# An antibody Fv against a Lachnospiraceae CRM domain

The target was a CRM domain-containing protein from Lachnospiraceae: MKSYIADSKMRARIRSAAQSIDPVLSIGKNALTPEFTHSVEEYMEKHEIMKINVLKNCDEDLRELGNTIAERSNTELVQIIGRKIVLYKPAKEEKNRAF

The starting antibody Fv was: VH: QVQLVQSGAEVKKPGSSVKVSCKASGYTDDGLAANWVRQAPGQGLEYLGIINLILNRLNYNEKFKGRVTITADKSTSTAYMELSSLRSEDTAVYYCARPPPNYDEDGPIFAVWGQGTMVTVSS VL: DVVMTQSPLSLPVTLGQPASISCRSSQSLSKEYVVALLYWFQQRPGQSPRRLIYQVSERDSGVPDRFSGSGSGTDFTLKISRVEAEDVGVYYCMQARHSPPTFGQGTKLEIK

Co-folded model of the target and the binder:
Amino acid sequence: MKSYIADSKMRARIRSAAQSIDPVLSIGKNALTPEFTHSVEEYMEKHEIMKINVLKNCDEDLRELGNTIAERSNTELVQIIGRKIVLYKPAKEEKNRAF
Amino acid sequence: QVQLVQSGAEVKKPGSSVKVSCKASGYTDDGLAANWVRQAPGQGLEYLGIINLILNRLNYNEKFKGRVTITADKSTSTAYMELSSLRSEDTAVYYCARPPPNYDEDGPIFAVWGQGTMVTVSS
Amino acid sequence: DVVMTQSPLSLPVTLGQPASISCRSSQSLSKEYVVALLYWFQQRPGQSPRRLIYQVSERDSGVPDRFSGSGSGTDFTLKISRVEAEDVGVYYCMQARHSPPTFGQGTKLEIK
Repeated sequence: MKSYIADSKMRARIRSAAQSIDPVLSIGKNALTPEFTHSVEEYMEKHEIMKINVLKNCDEDLRELGNTIAERSNTELVQIIGRKIVLYKPAKEEKNRAF
Repeated sequence: QVQLVQSGAEVKKPGSSVKVSCKASGYTDDGLAANWVRQAPGQGLEYLGIINLILNRLNYNEKFKGRVTITADKSTSTAYMELSSLRSEDTAVYYCARPPPNYDEDGPIFAVWGQGTMVTVSS
Repeated sequence: DVVMTQSPLSLPVTLGQPASISCRSSQSLSKEYVVALLYWFQQRPGQSPRRLIYQVSERDSGVPDRFSGSGSGTDFTLKISRVEAEDVGVYYCMQARHSPPTFGQGTKLEIK
């Protein structure tokens, strides 16, 4: 799958925007389920970025977890900060894209 | 040191408009997001709306839609809230609130508040 | 709009004693995987509000550990384990799970 993020300038803008949002989902131990993936997909139908909390009881490597979530939800992993995962997916219509 | 400085107190007549500014210092560019809240004397807090220039987000509380206009100037790190068709019930302290400039593990929503701007509407 | 109901509205407390403030939402703020966006603010006399707690139980930097938040669903609590003189003020809960964000009516904490 080709990247939704065209260049480093765009990636920097998305990272900056992520600073202004709270996480909307949390993932814990044993929680990478089809239901969790569906929740990501539903949110990303209406928003271009999201932040996910990784709960302390989740022992997964955060980069591997973020890549898996992104792959399953057809989103792109933007960054990992502490125990937060930031995902991006452009709005369907270009006129509605903030990035 | 992060600081949100709002414009000074205003006394207005019914039917007029007021525009309150909120200037940020200690922030980097592209982080311009601001929520606006008001507090009538002796009352609680009431949400007005939000602007986020990076996310192309501009939302108003439906109660105030049509009378509130929220704008921002990225070059001066200043957000503005304008309330039109003022009534005596609009007498309140108006606050801006913004995310912190540090993007660590803290939640950003309503983290940093301005000092407030008293708007008095009287005939 | 989601209604946030605080109790008590007035809370006189003896110095050094615990205090507890309840906040109840008209709609659940909890859902599997969904972060409960419930916040607590302190407004000292003559000052702007200050955020104390974000996401139900997370304390902001510089907030003393005598403050703690808990709860889920529709019922949330702010506790102060040992009230100090500087804790006088009005405390507000706020939800940001549902649009628009809404605040409780406030709880005025006073020293007896």

Numbering is sequential along each chain. Antibody residues are marked HC (heavy chain) or LC (light chain), and unmarked residues are the target's.

The site ran from a helix bearing Ser16, Ala17, Gln19 and Ser20, through the loop from Ile21 to Val24, into a strand at Leu25 and Ser26. The HC covered the helix and nearby Ile49 and Phe99, while the LC followed the strand and reached Glu35 and Phe36 on another helix. The chains met at Asp22. All structures and binding outcomes here came from calculation rather than experiment.

## The helix and the Asp22 loop

The first trial was HC A33V + P108A. HC Ala33 grazed Ser20, and HC Pro108, in CDR-H3, lay across Gln19 to Asp22. The pair was predicted to bind better and became the parent sequence, the base for further edits. HC Val33 still only grazed Ser20, while HC Ala108 packed against Ser20 and Ile21 and hydrogen-bonded to Asp22 through its backbone. Replacing proline frees a backbone NH, a plausible benefit beside a carboxylate, though neither edit was tested alone.

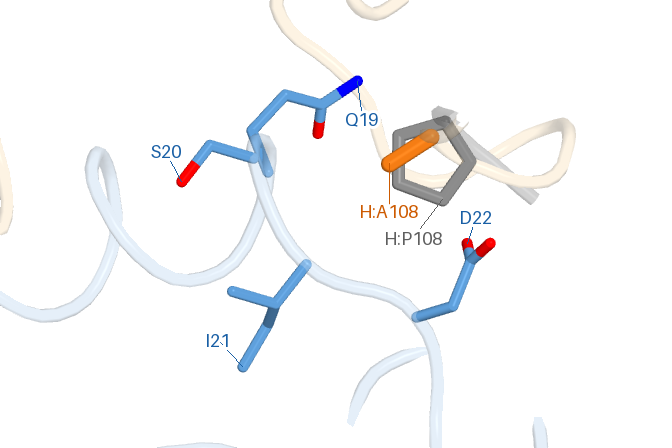
HC P108A beside Gln19 to Asp22, with the old side chain gray, the new one orange and target residues blue. Only one of the repeated predictions is pictured each time, with dashes for its possible hydrogen bonds; the text follows the consensus of the predictions, so the two can differ.

Next came HC N52F + LC Y39G. HC Asn52, in CDR-H2, had hydrogen-bonded to Ser20, and LC Tyr39 to Asp22. Predicted binding improved, and both edits were carried forward. HC Phe52 covered Ala17, Ser20 and Ile21, whereas LC Gly39 made no lasting contact. The ring's nonpolar packing may have outweighed the lost hydrogen bonds, but the edits' contributions could not be separated.

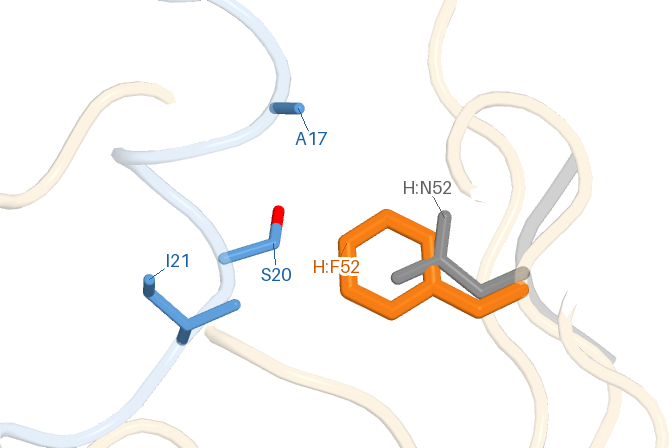
HC N52F with Ala17, Ser20 and Ile21.

HC I54A shortened a side chain resting on Ala17 and Phe99. The variant was predicted to bind about as well as the parent sequence, which stayed in place. Alanine merely brushed Ala17, Ala98 and Phe99, suggesting that the isoleucine's packing contributed little.

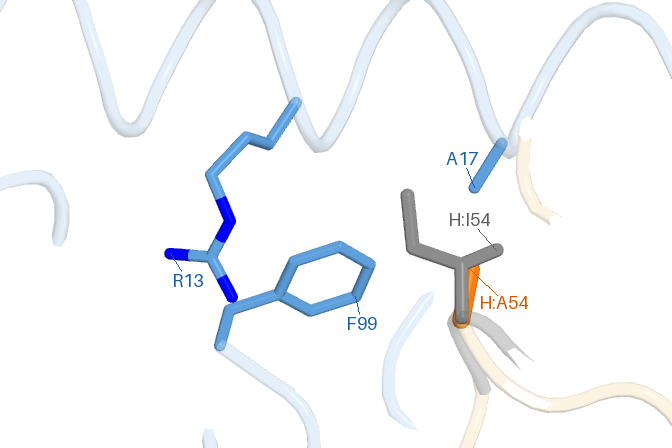
HC I54A with Arg13, Ala17 and Phe99.

LC L37Y replaced a CDR-L1 leucine that lay against Asp22. It was predicted to bind far worse. Tyrosine kept that packing and added a hydrogen bond to the Pro23 backbone, so the contacts did not explain the loss.

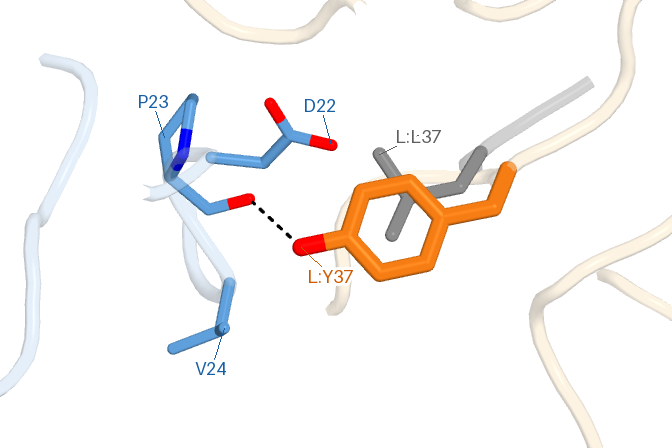
LC L37Y with Asp22, Pro23 and Val24.

In HC Y103A + G107R, the original tyrosine lightly touched Gln19, and the glycine Asp22. This pair was predicted to bind worse. HC Ala103 packed against Gln19 and Ile81, and HC Arg98 gained a hydrogen bond to Ser20, but HC Arg107 found no steady partner and HC Phe52 lost its packing against Ala17. Replacing the flexible glycine may have disturbed CDR-H3, although either edit could have been responsible.

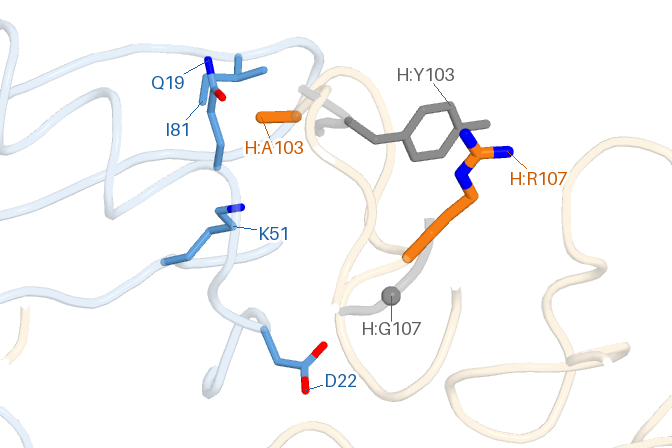
HC Y103A + G107R with Gln19, Asp22, Lys51 and Ile81.

LC Q55V changed the CDR-L2 glutamine that sat against Pro23. Computed binding was far worse. Valine scarcely reached Pro23, and HC Ala108 lost its packing against Ile21, although HC Tyr103 picked up Arg15. A short, branched side chain probably supported the target's loop less well.

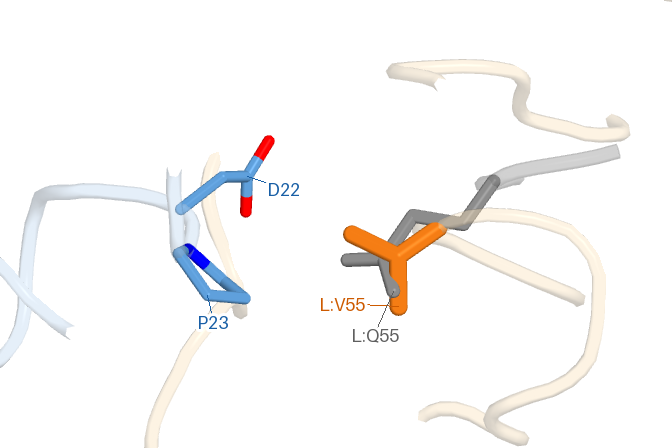
LC Q55V with Asp22 and Pro23.

HC P99R exchanged a CDR-H3 proline that leaned on Ser20. Predicted binding was essentially unchanged, and the edit was not kept. Arginine packed against and hydrogen-bonded to both Gln19 and Ser20. The cost of ordering and desolvating a long, charged side chain may have cancelled those gains.

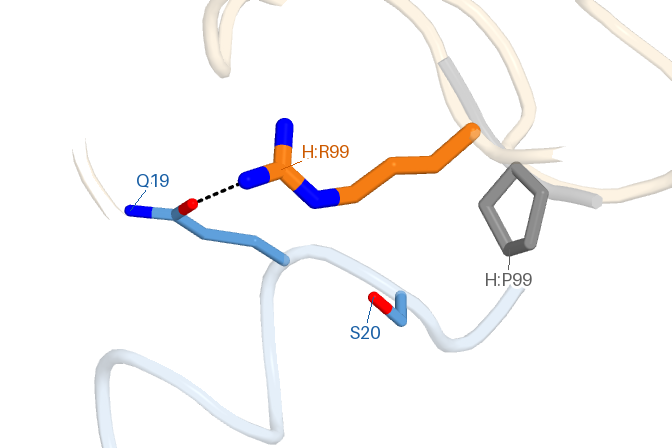
HC P99R with Gln19 and Ser20.

## The flanks of the loop and the rim

LC V34F + Q55L altered residues packed against Leu25 and Pro23, respectively. The combination was predicted to bind worse. LC Phe34 reached Ser39 as well as Leu25, LC Leu55 held Pro23, and HC Tyr103 gained Gln79. However, packing was lost between HC Ala108 and Ile21 and between LC Val35 and Pro23. New peripheral contacts perhaps could not compensate for a looser centre.

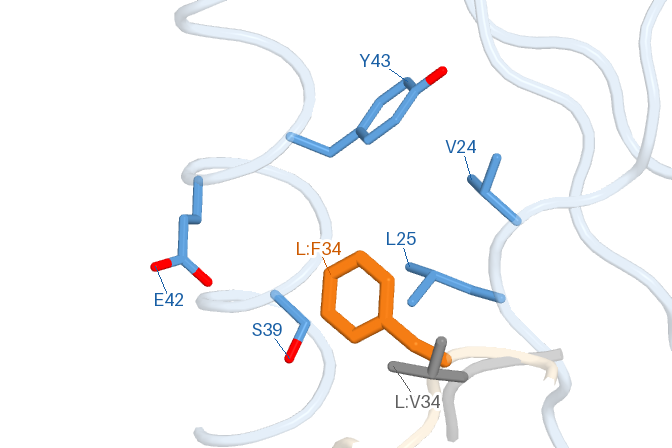
LC V34F with Val24, Leu25, Ser39, Glu42 and Tyr43.

HC V33L + G107R enlarged residues that skimmed Ser20 and Asp22, respectively. Modelled binding was worse than for the parent sequence. Both replacements remained marginal contacts, while HC Phe52 lost its packing against Ile21 and HC Ile109 its backbone hydrogen bond to Asp22. HC Arg107 formed no salt bridge with Asp22 in either trial containing it, and it was a shared suspect, though never isolated.

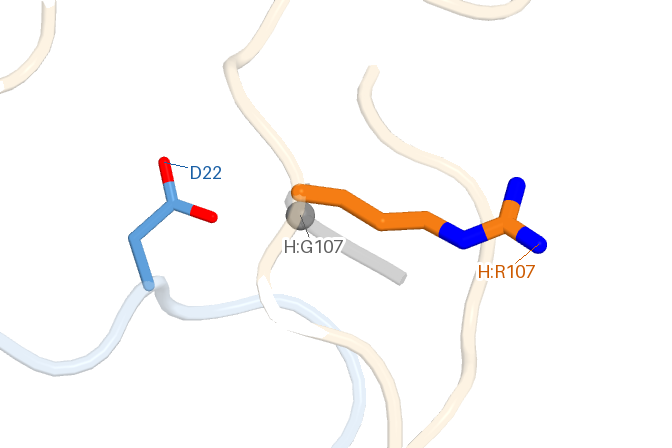
HC G107R with Asp22.

LC K31R swapped a lysine in glancing contact with Glu42. The prediction showed no real change in binding, so lysine stayed. Arginine made no persistent contact, as might be expected of a position largely facing solvent.

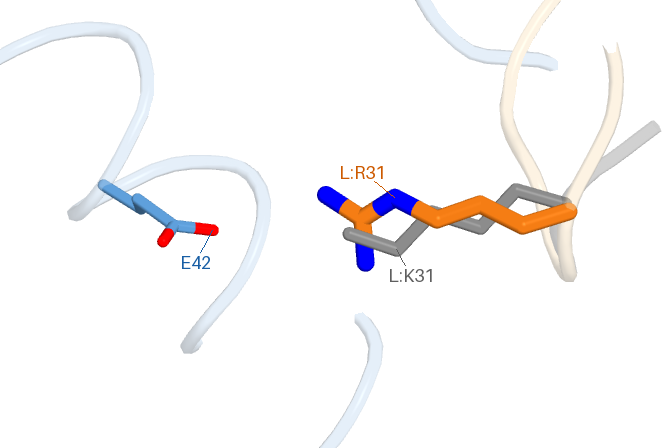
LC K31R with Glu42.

HC D104Y put an aromatic ring where an aspartate had packed against Ile81. The variant was predicted to bind worse. Tyrosine also packed there, leaving no evident explanation in the contacts.

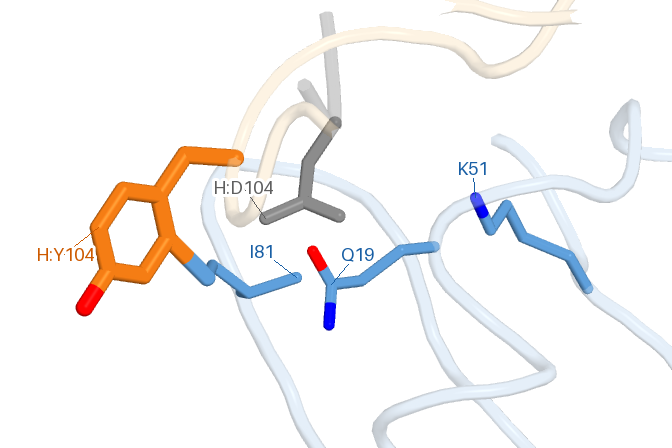
HC D104Y with Gln19, Lys51 and Ile81.

## The helix serines, the loop and the strand edge

HC G31N added a side chain in CDR-H1, where glycine had only just met Ser16. It was predicted to bind better and joined the parent sequence. Asparagine hydrogen-bonded to the Ser16 backbone and to Ser20. As the sole edit, it accounted for the gain, probably because a short amide matched these polar groups.

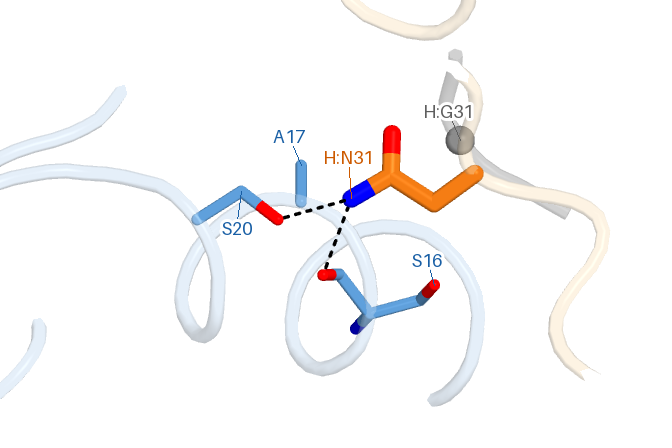
HC G31N with Ser16, Ala17 and Ser20.

HC N31L + F52L then replaced that asparagine and the ring covering Ala17, Ser20 and Ile21. Predicted binding was far worse. The antibody could not be placed reliably, so no new contacts could be read. Leucine offers neither side-chain hydrogen bonds nor a broad aromatic face, and either loss may have mattered.

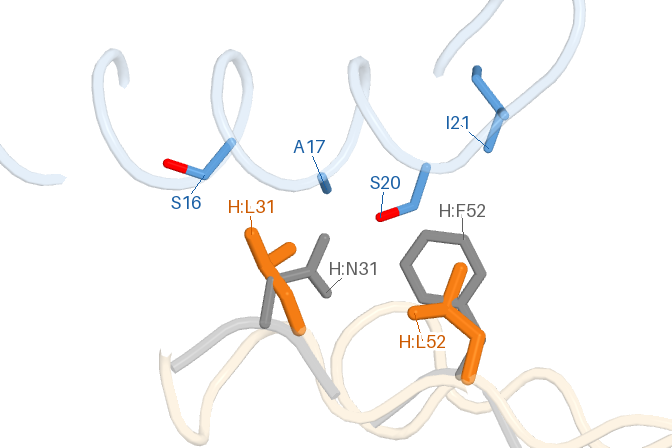
HC N31L + F52L with Ser16, Ala17, Ser20 and Ile21.

LC L37D + Q55Y changed the leucine against Asp22 and the glutamine against Pro23. This variant was predicted to bind far worse. LC Tyr55 packed against both target residues and hydrogen-bonded to Asp22, but LC Asp37 brought its negative charge close to that same carboxylate. Repulsion was a likely cause, though the tyrosine's bulk could have contributed.

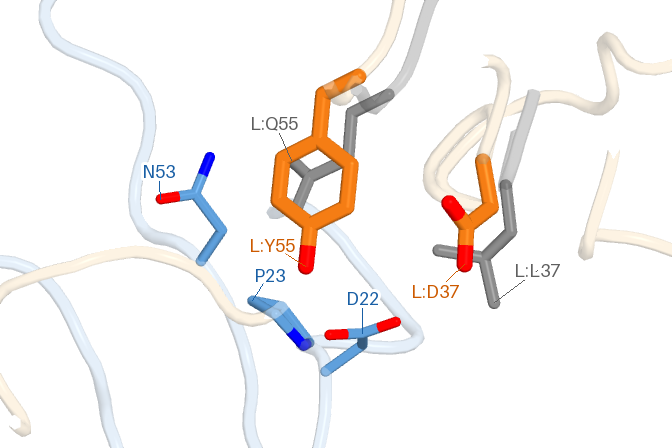
LC L37D + Q55Y with Asp22, Pro23 and Asn53.

HC I54Y + LC Y33K edited both sides of the site. HC Ile54 touched Ala17 and Phe99. LC Tyr33 paired backbone to backbone with Ser26, hydrogen-bonded to Thr33 and lay against Glu35 and Phe36. Binding was predicted to be far worse, and no trustworthy bound arrangement emerged. Losing the well-connected LC tyrosine seemed a likely reason, but crowding at HC position 54 remained possible.

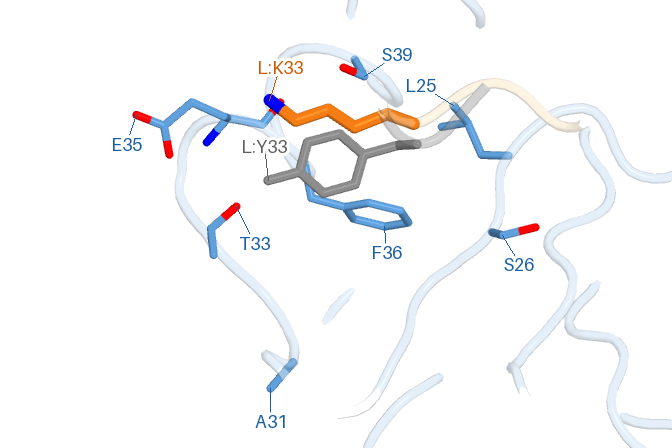
LC Y33K with target residues including Ser26, Thr33, Glu35 and Phe36.

HC V33S + I54V trimmed the valine brushing Ser20 and the isoleucine on Ala17 and Phe99. The pair was predicted to bind worse. HC Ser33 had no stable contact, and HC Val54 kept only Ala17. Nearby, HC Asp29 lost a hydrogen bond to Ser16, and HC Phe52 its packing against Ala17. Since alanine had been tolerated at HC position 54 in an earlier parent sequence, suspicion fell more on the serine.

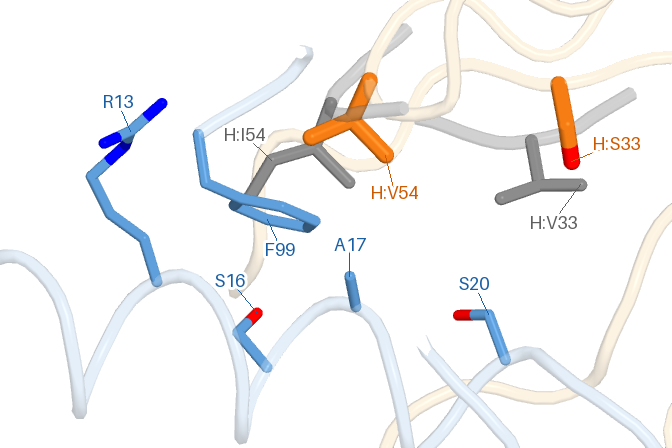
HC V33S + I54V with Arg13, Ser16, Ala17, Ser20 and Phe99.

HC F52Y + LC V35I added a hydroxyl to the ring over Ala17, Ser20 and Ile21, and lengthened a valine that lay along Pro23 to Leu25 and paired with the Val24 backbone. The result was predicted to bind far worse. LC Ile35 kept the valine's contacts, while HC Tyr52 hydrogen-bonded to the Ser20 backbone but left Ala17. Packing also disappeared between HC Ala108 and Ser20 and between LC Gln55 and Pro23. One or both positions may have lacked room for even a small addition.

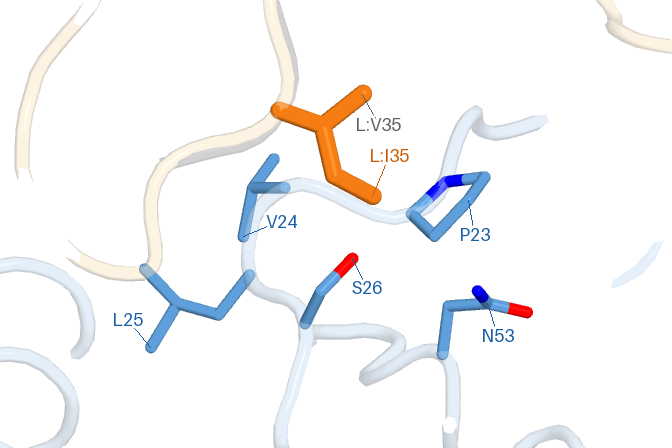
LC V35I with Pro23 to Ser26 and Asn53.

LC V34Q replaced a valine that, in this parent sequence, only grazed Val24 and Leu25. It was predicted to bind better and was retained. Glutamine touched the same residues just as lightly, so the contacts gave no reason for the gain. A polar side chain may simply have suited this edge.

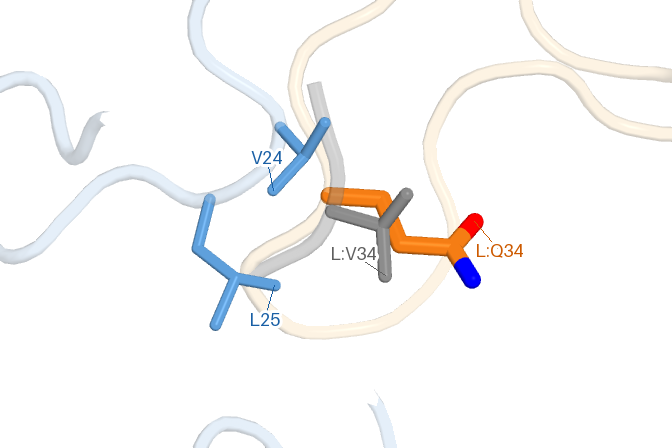
LC V34Q with Val24 and Leu25.

## The whole interface

The best design combined HC G31N + A33V + N52F + P108A with LC V34Q + Y39G and was predicted to bind far better than the start.

Its sequence was: VH: QVQLVQSGAEVKKPGSSVKVSCKASGYTDDNLVANWVRQAPGQGLEYLGIIFLILNRLNYNEKFKGRVTITADKSTSTAYMELSSLRSEDTAVYYCARPPPNYDEDGAIFAVWGQGTMVTVSS VL: DVVMTQSPLSLPVTLGQPASISCRSSQSLSKEYQVALLGWFQQRPGQSPRRLIYQVSERDSGVPDRFSGSGSGTDFTLKISRVEAEDVGVYYCMQARHSPPTFGQGTKLEIK

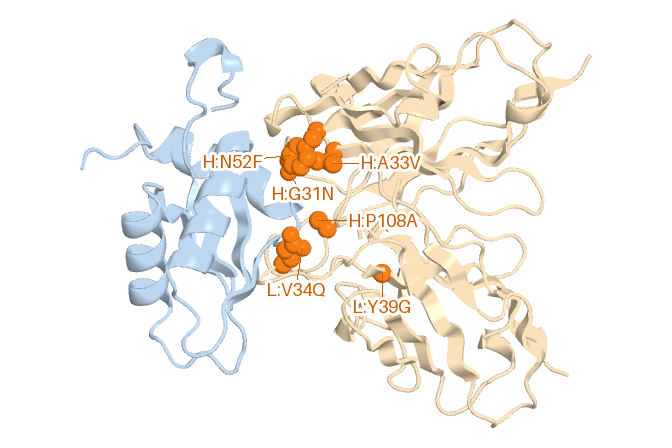
The final complex, with the target pale blue, the antibody pale orange and side chains that differ from the start as orange spheres.

On the helix, the predictions favored a short amide at HC 31 for Ser16 and Ser20, and designs with valine at HC 33 and phenylalanine at HC 52. HC Leu55, never varied, covered Ala17, Ile49 and Phe99. At Asp22 and Pro23, they favored backbone hydrogen bonds from HC Ala108 and HC Ile109, flanked by LC Leu37 and LC Gln55. Toward the strand, the preferred design kept LC Tyr33 and LC Val35 paired with the target's backbone, with glutamine between them.

The predictions argued against tyrosine at LC 37 or HC 104 and valine at LC 55. Less directly, paired edits warned against negative charge beside Asp22, arginine at HC 107, removing LC Tyr33, and enlarging HC Phe52 or LC Val35. Extra contacts at the rim were generally a poor trade for those along the helix and central loop.